Biochemist: The target is a DUF982 domain-containing protein from Rhizobiaceae, with this sequence: MHSFWWDKSVQLELGNAGKYRDVKSTREAVECLMLRWPHQDGRALAAAKRVCLQALEGKVKTEKARRAFIKAAEEAHLSIRSQ

The starting design is an antibody Fv: VH: QVQLVQSGAEVKKPGASVKVSCKASGYSFTDLFIHWVRQAPGQGLEWMGYILFQVGLTKYHQNFKDRVTMTRDTSISTAYMELSRLRSDDTAVYYCARLLVQDDDEPARDYWGQGTTVTVSS VL: DIVMSQSPSSLSASVGDRVTITCKSSQSLDGGNFNLSQLAWYQQKPGKSPKLLIYWGKNLASGVPDRFSGSGSGTDFTLTISSLQPEDFATYYCQQWDDDLTFGQGTKLEIK

Folding the sequences together gives this model.
């Protein structure tokens, strides 16, 4: 309920090289996007922030937040596993 | 101009609770996290947790999770931190803060409240 | 928690000196495919709230003089003041945000 769990997690290299964060919820995605993202000027990043907040407010489905998060990671050229 | 204004100093006895408020003015909604950090006399900074202001979602450091509650009232732009079952080692200055606030690629900055002194004595 | 260890705990220096303060983390703080570290430096003067100096290991925060610089990577980080000024008397903290937030214990800088 509080974290809005995803059916399939996203493993994202956001830390040491080879260190993957296992992002399993919209809350964890928001933390990554807002607190840990290295560049704050991407269009997909901005969209992901808005969609994830809307999902936390119950205004959109959590799968839409997950897809927006993946697009932001692709924009930033971050390595992804287990989409 | 962003400003965080906290409630005034409190004196409490062991076992009581304290609730500190943090009111934002001139607020930009680009950073929605309000962090709570405390500092005991002569000691360093200790992170207690955050609240994601817009939605009320919280994360607490494990040392406080059984005693801390963070809430907010969006209608008056105010966040709250309540610490229960106070002990003498909870004597500290309690800060609210917005950390690493950045608009686009401009240099980041932080915003801290002025601090709220909580004294717990027998 | 990621433990942040600062060195030295205190030091005295003269106006104009070059000062270095170090910080070691118990885990690497480097960001994924970027050469950036989830490491910040704060300044706190007596009776005042902390103030951000450096973020992402080396980026200068808004309004911070360029005599302050951050360097390092992995687990080892350094804050440098290239020419110490009287207003730099303060306590300095490193802080990581890779896993929750933790601060170093602080380094008190006294001007002599």

How does it sit, numbering the heavy chain (HC), light chain (LC) and target each sequentially?

Structural biologist: Every structure and binding outcome here is computed, not measured. HC Phe33, Leu52, Val55 and Leu57 cover the target's helices, while HC Tyr50 and Lys59 engage target Glu31. The LC's first CDR loop makes backbone hydrogen bonds to target Gly15 and Asn16, and its third reaches target Arg21, Leu35 and Arg36.

Biochemist: What does the first trial, HC D105S, do?

Structural biologist: Predicted affinity is essentially unchanged, so the start remains the working design. Aspartate lies against target Asp41, whereas serine makes no lasting contact. Relief of charge repulsion may offset the lost packing.

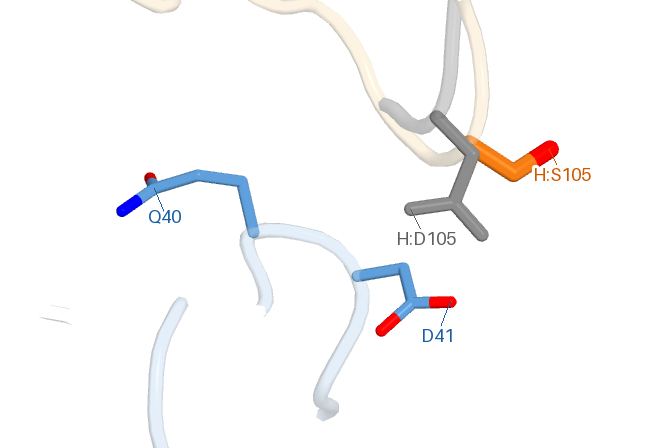
HC D105S near target Gln40 and Asp41, with the old side chain gray, the new one orange and target residues blue. These views use one predicted model apiece and draw its polar contacts as dashes; the text counts only contacts that most of the models share.

Biochemist: And LC G32Q with LC Q38D?

Structural biologist: The calculation disfavors the pair. Gln32 keeps glycine's backbone bond to target Gly15, and Asp38 turns a glancing contact with target Arg21 into a salt bridge. However, LC Trp97 loses its hydrogen bond to the target Leu35 backbone, which may outweigh that gain.

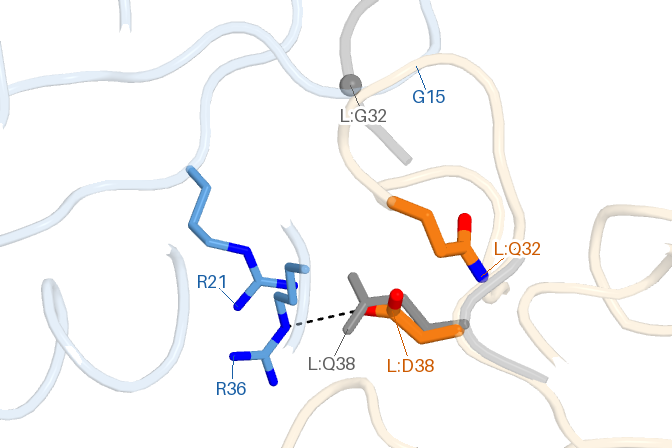
LC G32Q and Q38D with target Gly15, Arg21 and Arg36, the old binder overlaid on the new pose.

Biochemist: What about LC S28W with LC G32D?

Structural biologist: Computed binding goes down. Asp32 retains the bond to target Gly15, and the backbones of LC Trp28, Leu29 and Gly31 gain bonds to that target loop. These contacts don't explain the decline.

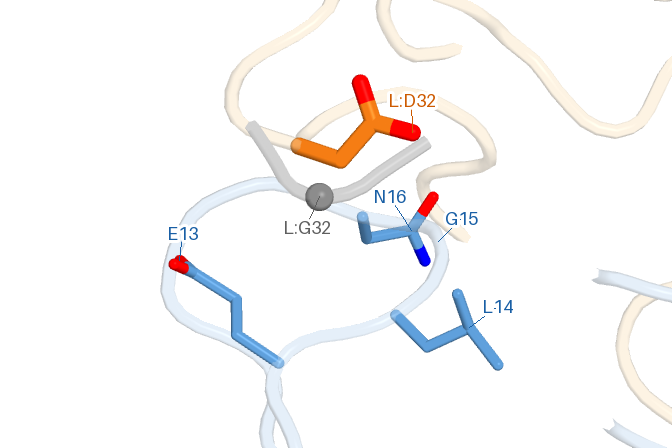
LC G32D beside target Glu13, Leu14, Gly15 and Asn16.

Biochemist: How do LC G31L and LC D98Y fare?

Structural biologist: Predicted affinity is much higher, and both enter the working design. Where glycine only grazes target Gly15, Leu31 nestles against target Leu14, Gly15 and Pro38. Tyr98 gives up aspartate's salt bridge to target Arg21 but lies on target Gly15 and Asn16, hydrogen-bonding to the latter's backbone. Burying more loop surface probably helps, though the trial cannot divide the credit.

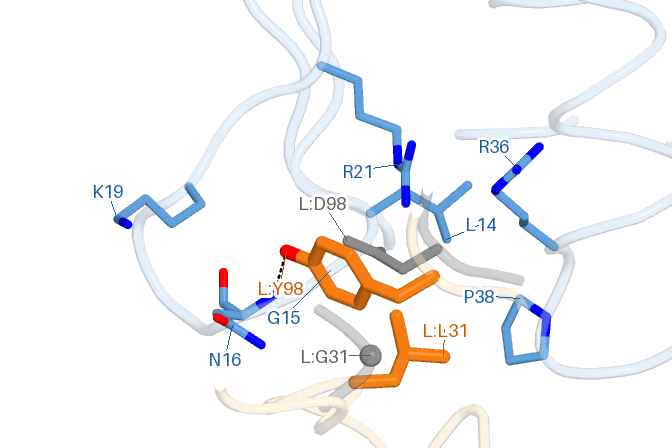
LC G31L and D98Y among target Leu14, Gly15, Asn16, Lys19, Arg21, Arg36 and Pro38.

Biochemist: What happens with HC K59Q and LC W97Y?

Structural biologist: They are computed to be unfavorable. Gln59 lacks the charge for lysine's salt bridge to target Glu31. Tyr97 bonds through its backbone to target Arg36 but loses tryptophan's hydrogen bond to the target Leu35 backbone. Either loss could matter.

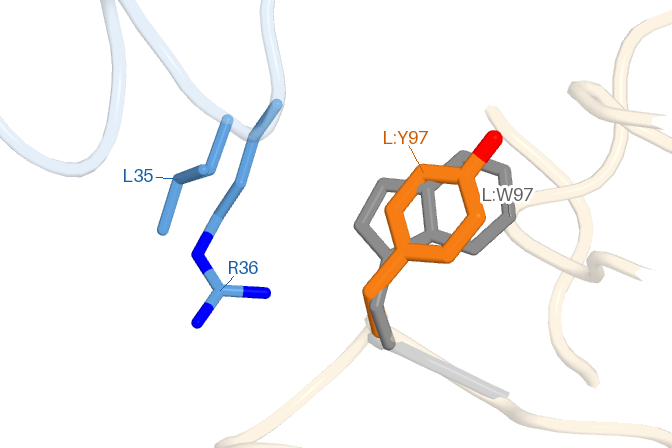
LC W97Y beside target Leu35 and Arg36.

Biochemist: And LC D30L alone?

Structural biologist: Predicted affinity is lower. Leucine preserves aspartate's main-chain bonds to target Asn16, so the local contacts offer no explanation. LC Leu36 does lose touch with target Pro38, perhaps reflecting a shift in the binder's loop.

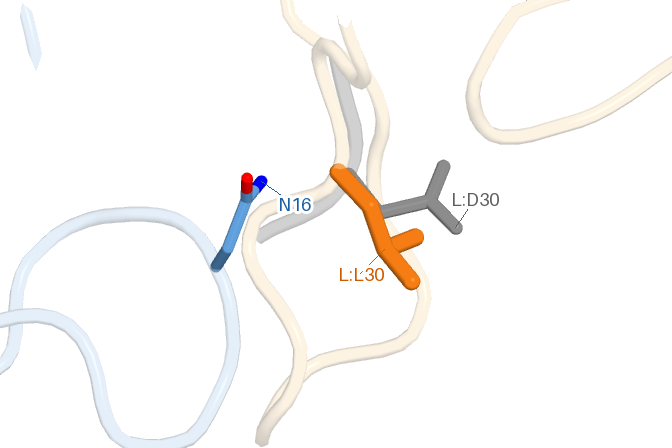
LC D30L beside target Asn16.

Biochemist: What of HC D31V with HC Q54K?

Structural biologist: Computed binding goes down sharply. Lys54 forms a salt bridge to target Glu57, which glutamine only brushes, but Val31 loses aspartate's bridge to target Lys49 and finds no replacement. Removing that aspartate may be the cost, although it isn't tested alone.

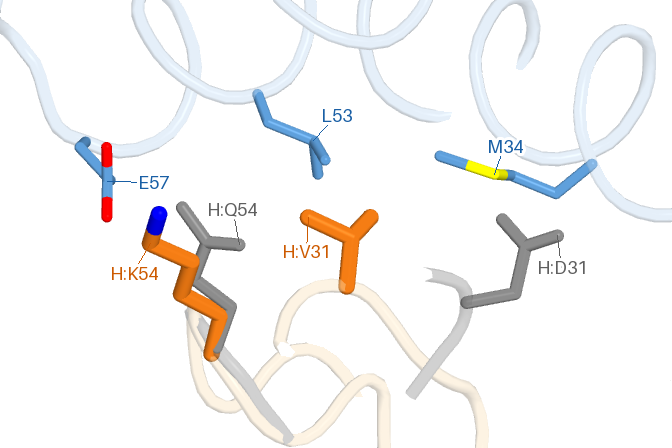
HC D31V and Q54K with target Met34, Leu53 and Glu57, the old binder overlaid on the new pose.

Biochemist: How about LC G32L with LC Y98R?

Structural biologist: The pair is strongly disfavored by the calculation. Leu32 keeps the backbone bond and adds contact with target Ala17. Arg98 loses tyrosine's hold on target Gly15 and Asn16, and LC Ser28 and Asp30 also lose bonds to that asparagine. A positive charge may sit poorly near target Arg21 and Arg36.

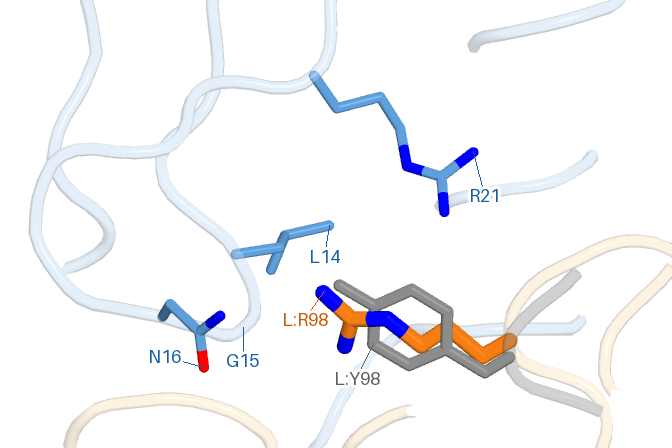
LC Y98R with target Leu14, Gly15, Asn16 and Arg21.

Biochemist: What does LC Q38Y do?

Structural biologist: Computed binding goes up greatly, and the substitution joins the working design. Glutamine hardly reaches target Arg21 and Arg36, whereas tyrosine rests against Arg36 and hydrogen-bonds to its backbone. A rigid ring tipped with a hydroxyl seems to supply both surface and reach.

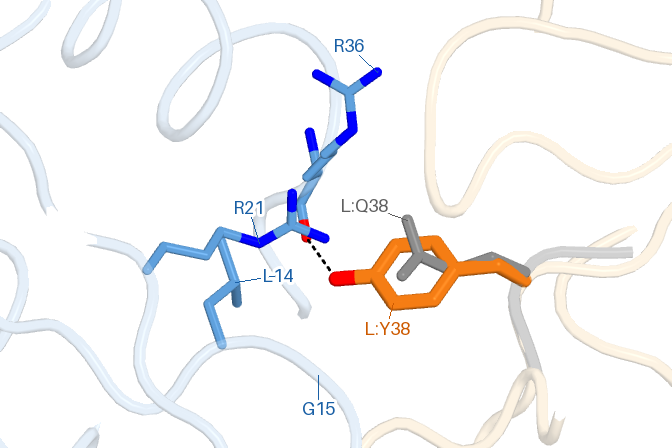
LC Q38Y with target Leu14, Gly15, Arg21 and Arg36.

Biochemist: And HC Y50I with HC L52I?

Structural biologist: That combination is computed to be unfavorable. Ile50 still touches target Leu35 but loses tyrosine's packing and hydrogen bond with target Glu31. Position 52 only skims target Val30 and Leu53 either way, so the missing tyrosine is the likelier cause.

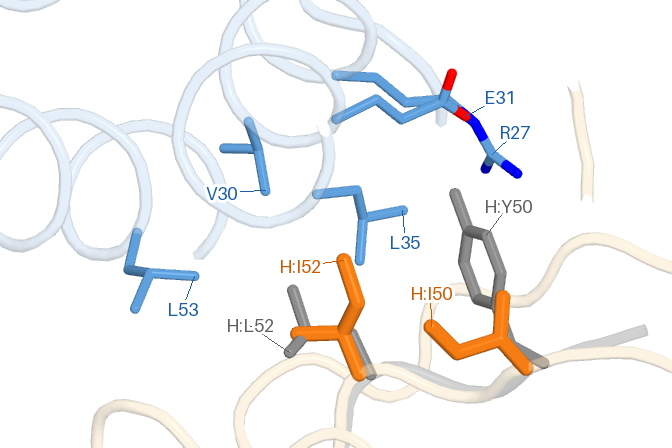
HC Y50I and L52I with target Arg27, Val30, Glu31, Leu35 and Leu53.

Biochemist: What comes of LC W56V?

Structural biologist: Predicted affinity is far lower. Tryptophan lies against target Pro38, a common pairing of rings, and valine appears too short to reach. LC Leu31 also loses contact with target Leu14 and Gly15, suggesting that tryptophan helps seat the neighboring loop.

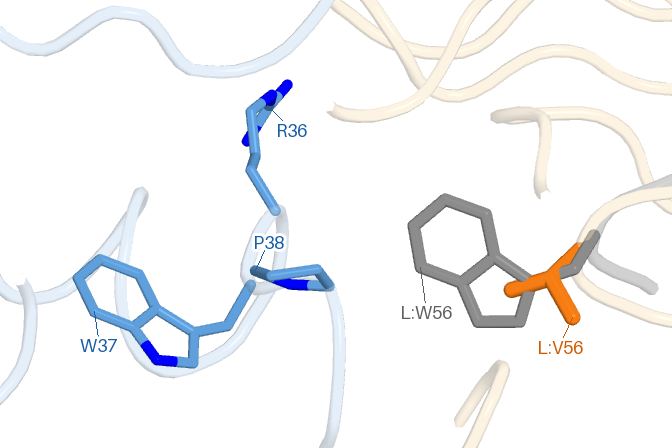
LC W56V near target Arg36, Trp37 and Pro38.

Biochemist: How does HC D31M with LC Y38W compare?

Structural biologist: The calculation disfavors it heavily. Met31 loses the contacts that aspartate now makes with target Met34 and Leu53. Trp38 meets target Leu14 and Gly15 instead of holding Arg36, and LC Tyr98 loses its grip on target Asn16. The larger ring may crowd this site, but either substitution could contribute.

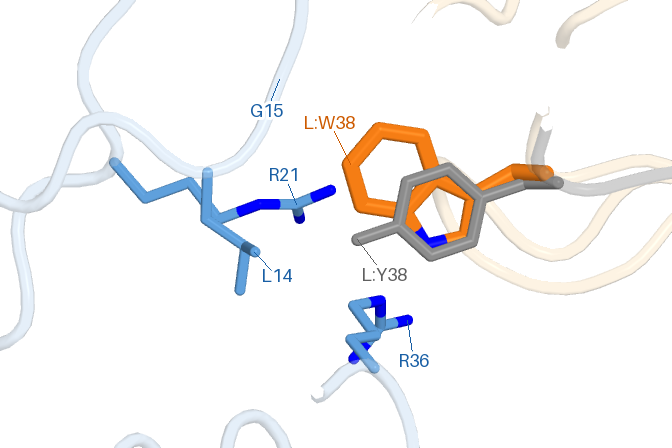
LC Y38W with target Leu14, Gly15, Arg21 and Arg36.

Biochemist: And LC Y98K by itself?

Structural biologist: Computed binding goes down. Lysine still touches target Gly15 and hydrogen-bonds to target Asn16, but no longer lies against that asparagine or bonds to its backbone. Tyrosine's flat, uncharged ring probably fits better beside the target's arginines.

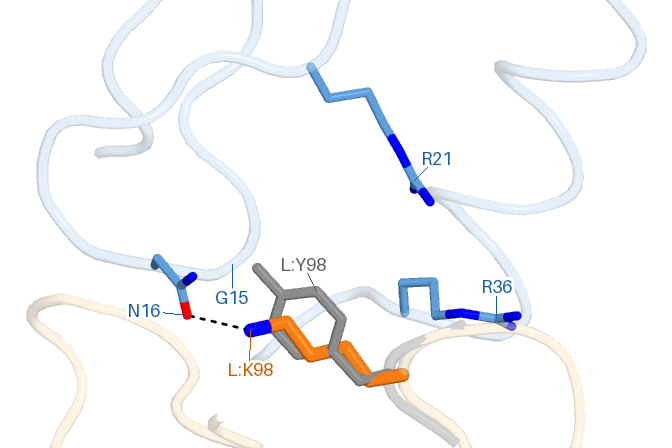
LC Y98K with target Gly15, Asn16, Arg21 and Arg36.

Biochemist: What about HC Q54R?

Structural biologist: Predicted affinity holds about level, and the working design keeps glutamine. Arginine replaces a hydrogen bond to target Glu57 with a salt bridge and leans on target Leu53. The cost of stripping water from the charges may cancel the gain.

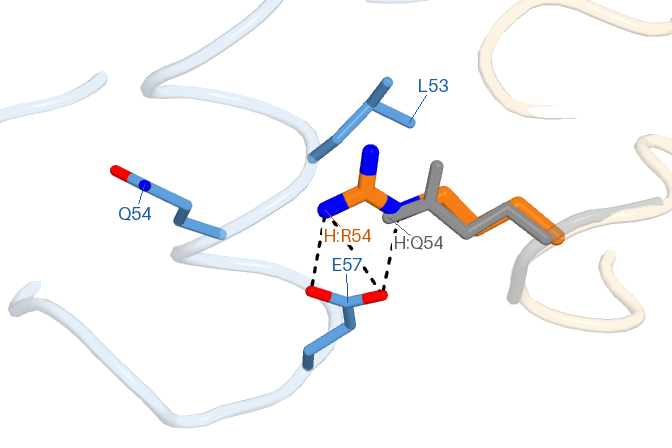
HC Q54R near target Leu53, Gln54 and Glu57.

Biochemist: How do LC L31F and LC D100W turn out?

Structural biologist: They are disfavored by the calculation. Phe31 keeps target Leu14 and Pro38 but trades Gly15 for Leu78, while LC Phe34 comes away from target Pro38. Position 100 remains at the fringe of target Arg36. Extra bulk may disturb the fit, though neither substitution is isolated.

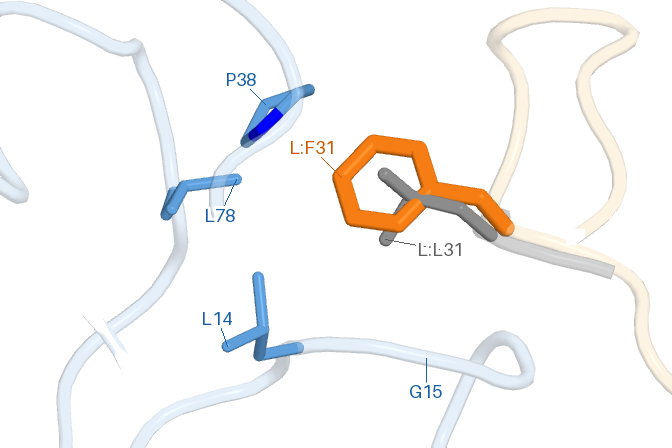
LC L31F among target Leu14, Gly15, Pro38 and Leu78.

Biochemist: And HC Y50H with LC Q27L?

Structural biologist: Predicted affinity is lower. His50 scarcely reaches target Glu31 and Leu35, losing tyrosine's hydrogen bond and packing, while Leu27 gives up only a faint contact with target Asn16. This again suggests that tyrosine's length and hydroxyl matter.

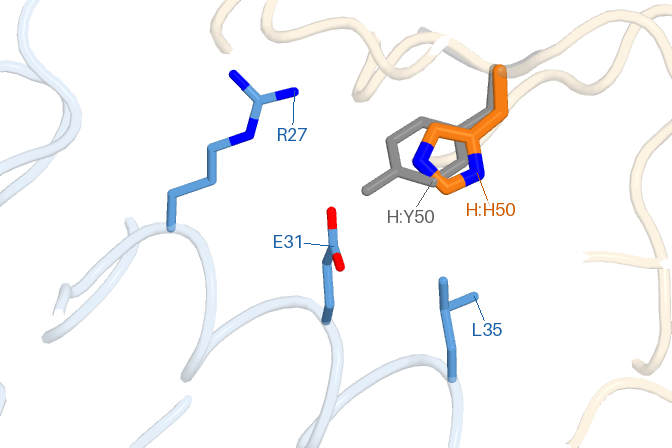
HC Y50H with target Arg27, Glu31 and Leu35.

Biochemist: What does HC T58Y change?

Structural biologist: Computed binding stays about the same, so threonine remains. Both residues bond to target Arg27 through their own backbone, which may explain the tolerance.

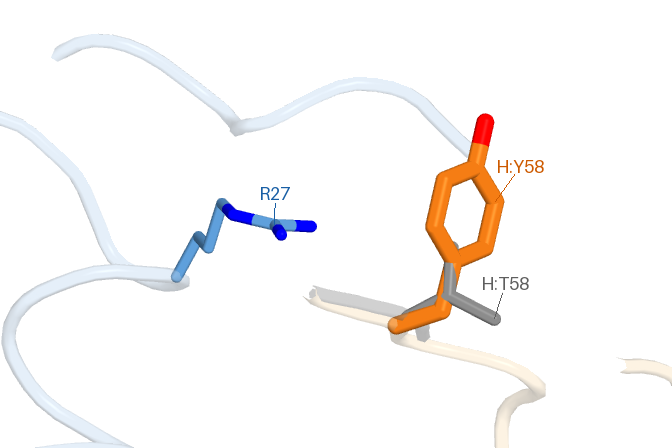
HC T58Y beside target Arg27.

Biochemist: Which design is best overall?

Structural biologist: The one carrying LC G31L, Q38Y and D98Y, with a confidently modelled interface and predicted affinity far above the start: VH: QVQLVQSGAEVKKPGASVKVSCKASGYSFTDLFIHWVRQAPGQGLEWMGYILFQVGLTKYHQNFKDRVTMTRDTSISTAYMELSRLRSDDTAVYYCARLLVQDDDEPARDYWGQGTTVTVSS VL: DIVMSQSPSSLSASVGDRVTITCKSSQSLDLGNFNLSYLAWYQQKPGKSPKLLIYWGKNLASGVPDRFSGSGSGTDFTLTISSLQPEDFATYYCQQWYDDLTFGQGTKLEIK

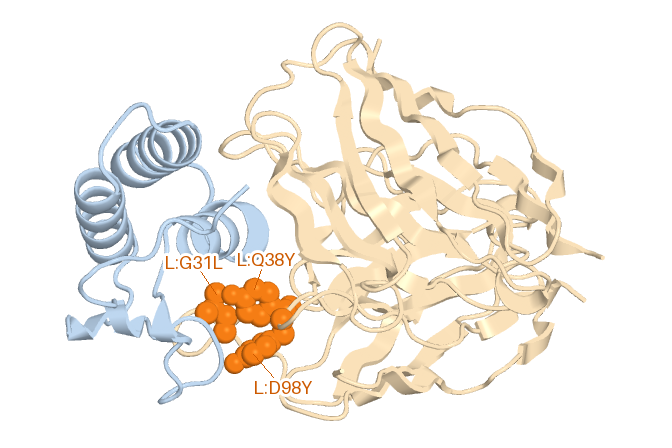
The whole final complex, target pale blue and binder pale orange, with side chains that differ from the start as orange spheres.

Biochemist: So what does this target want from a binder?

Structural biologist: The predictions favor uncharged side chains that fit closely around target Leu14 to Asn16 and Arg36 to Pro38. That means leucine at LC 31, tryptophan at LC 56, and tyrosines at LC 38 and 98 that both cover surface and bond to the target's backbone. Paired substitutions suggest, less firmly, keeping HC Tyr50 and Lys59 against target Glu31, along with HC Asp31, LC Trp97 and LC Gly32. HC 54, 58 and 105 tolerate the single substitutions tried.

The calculation disfavors a positive charge at LC 98, shrinking LC 56 to valine and replacing LC Asp30 with leucine, and possibly bulkier rings at LC 31 and 38. An extra salt bridge or hydrogen bond does not by itself promise higher predicted affinity; the gains come where packing and hydrogen bonding improve together.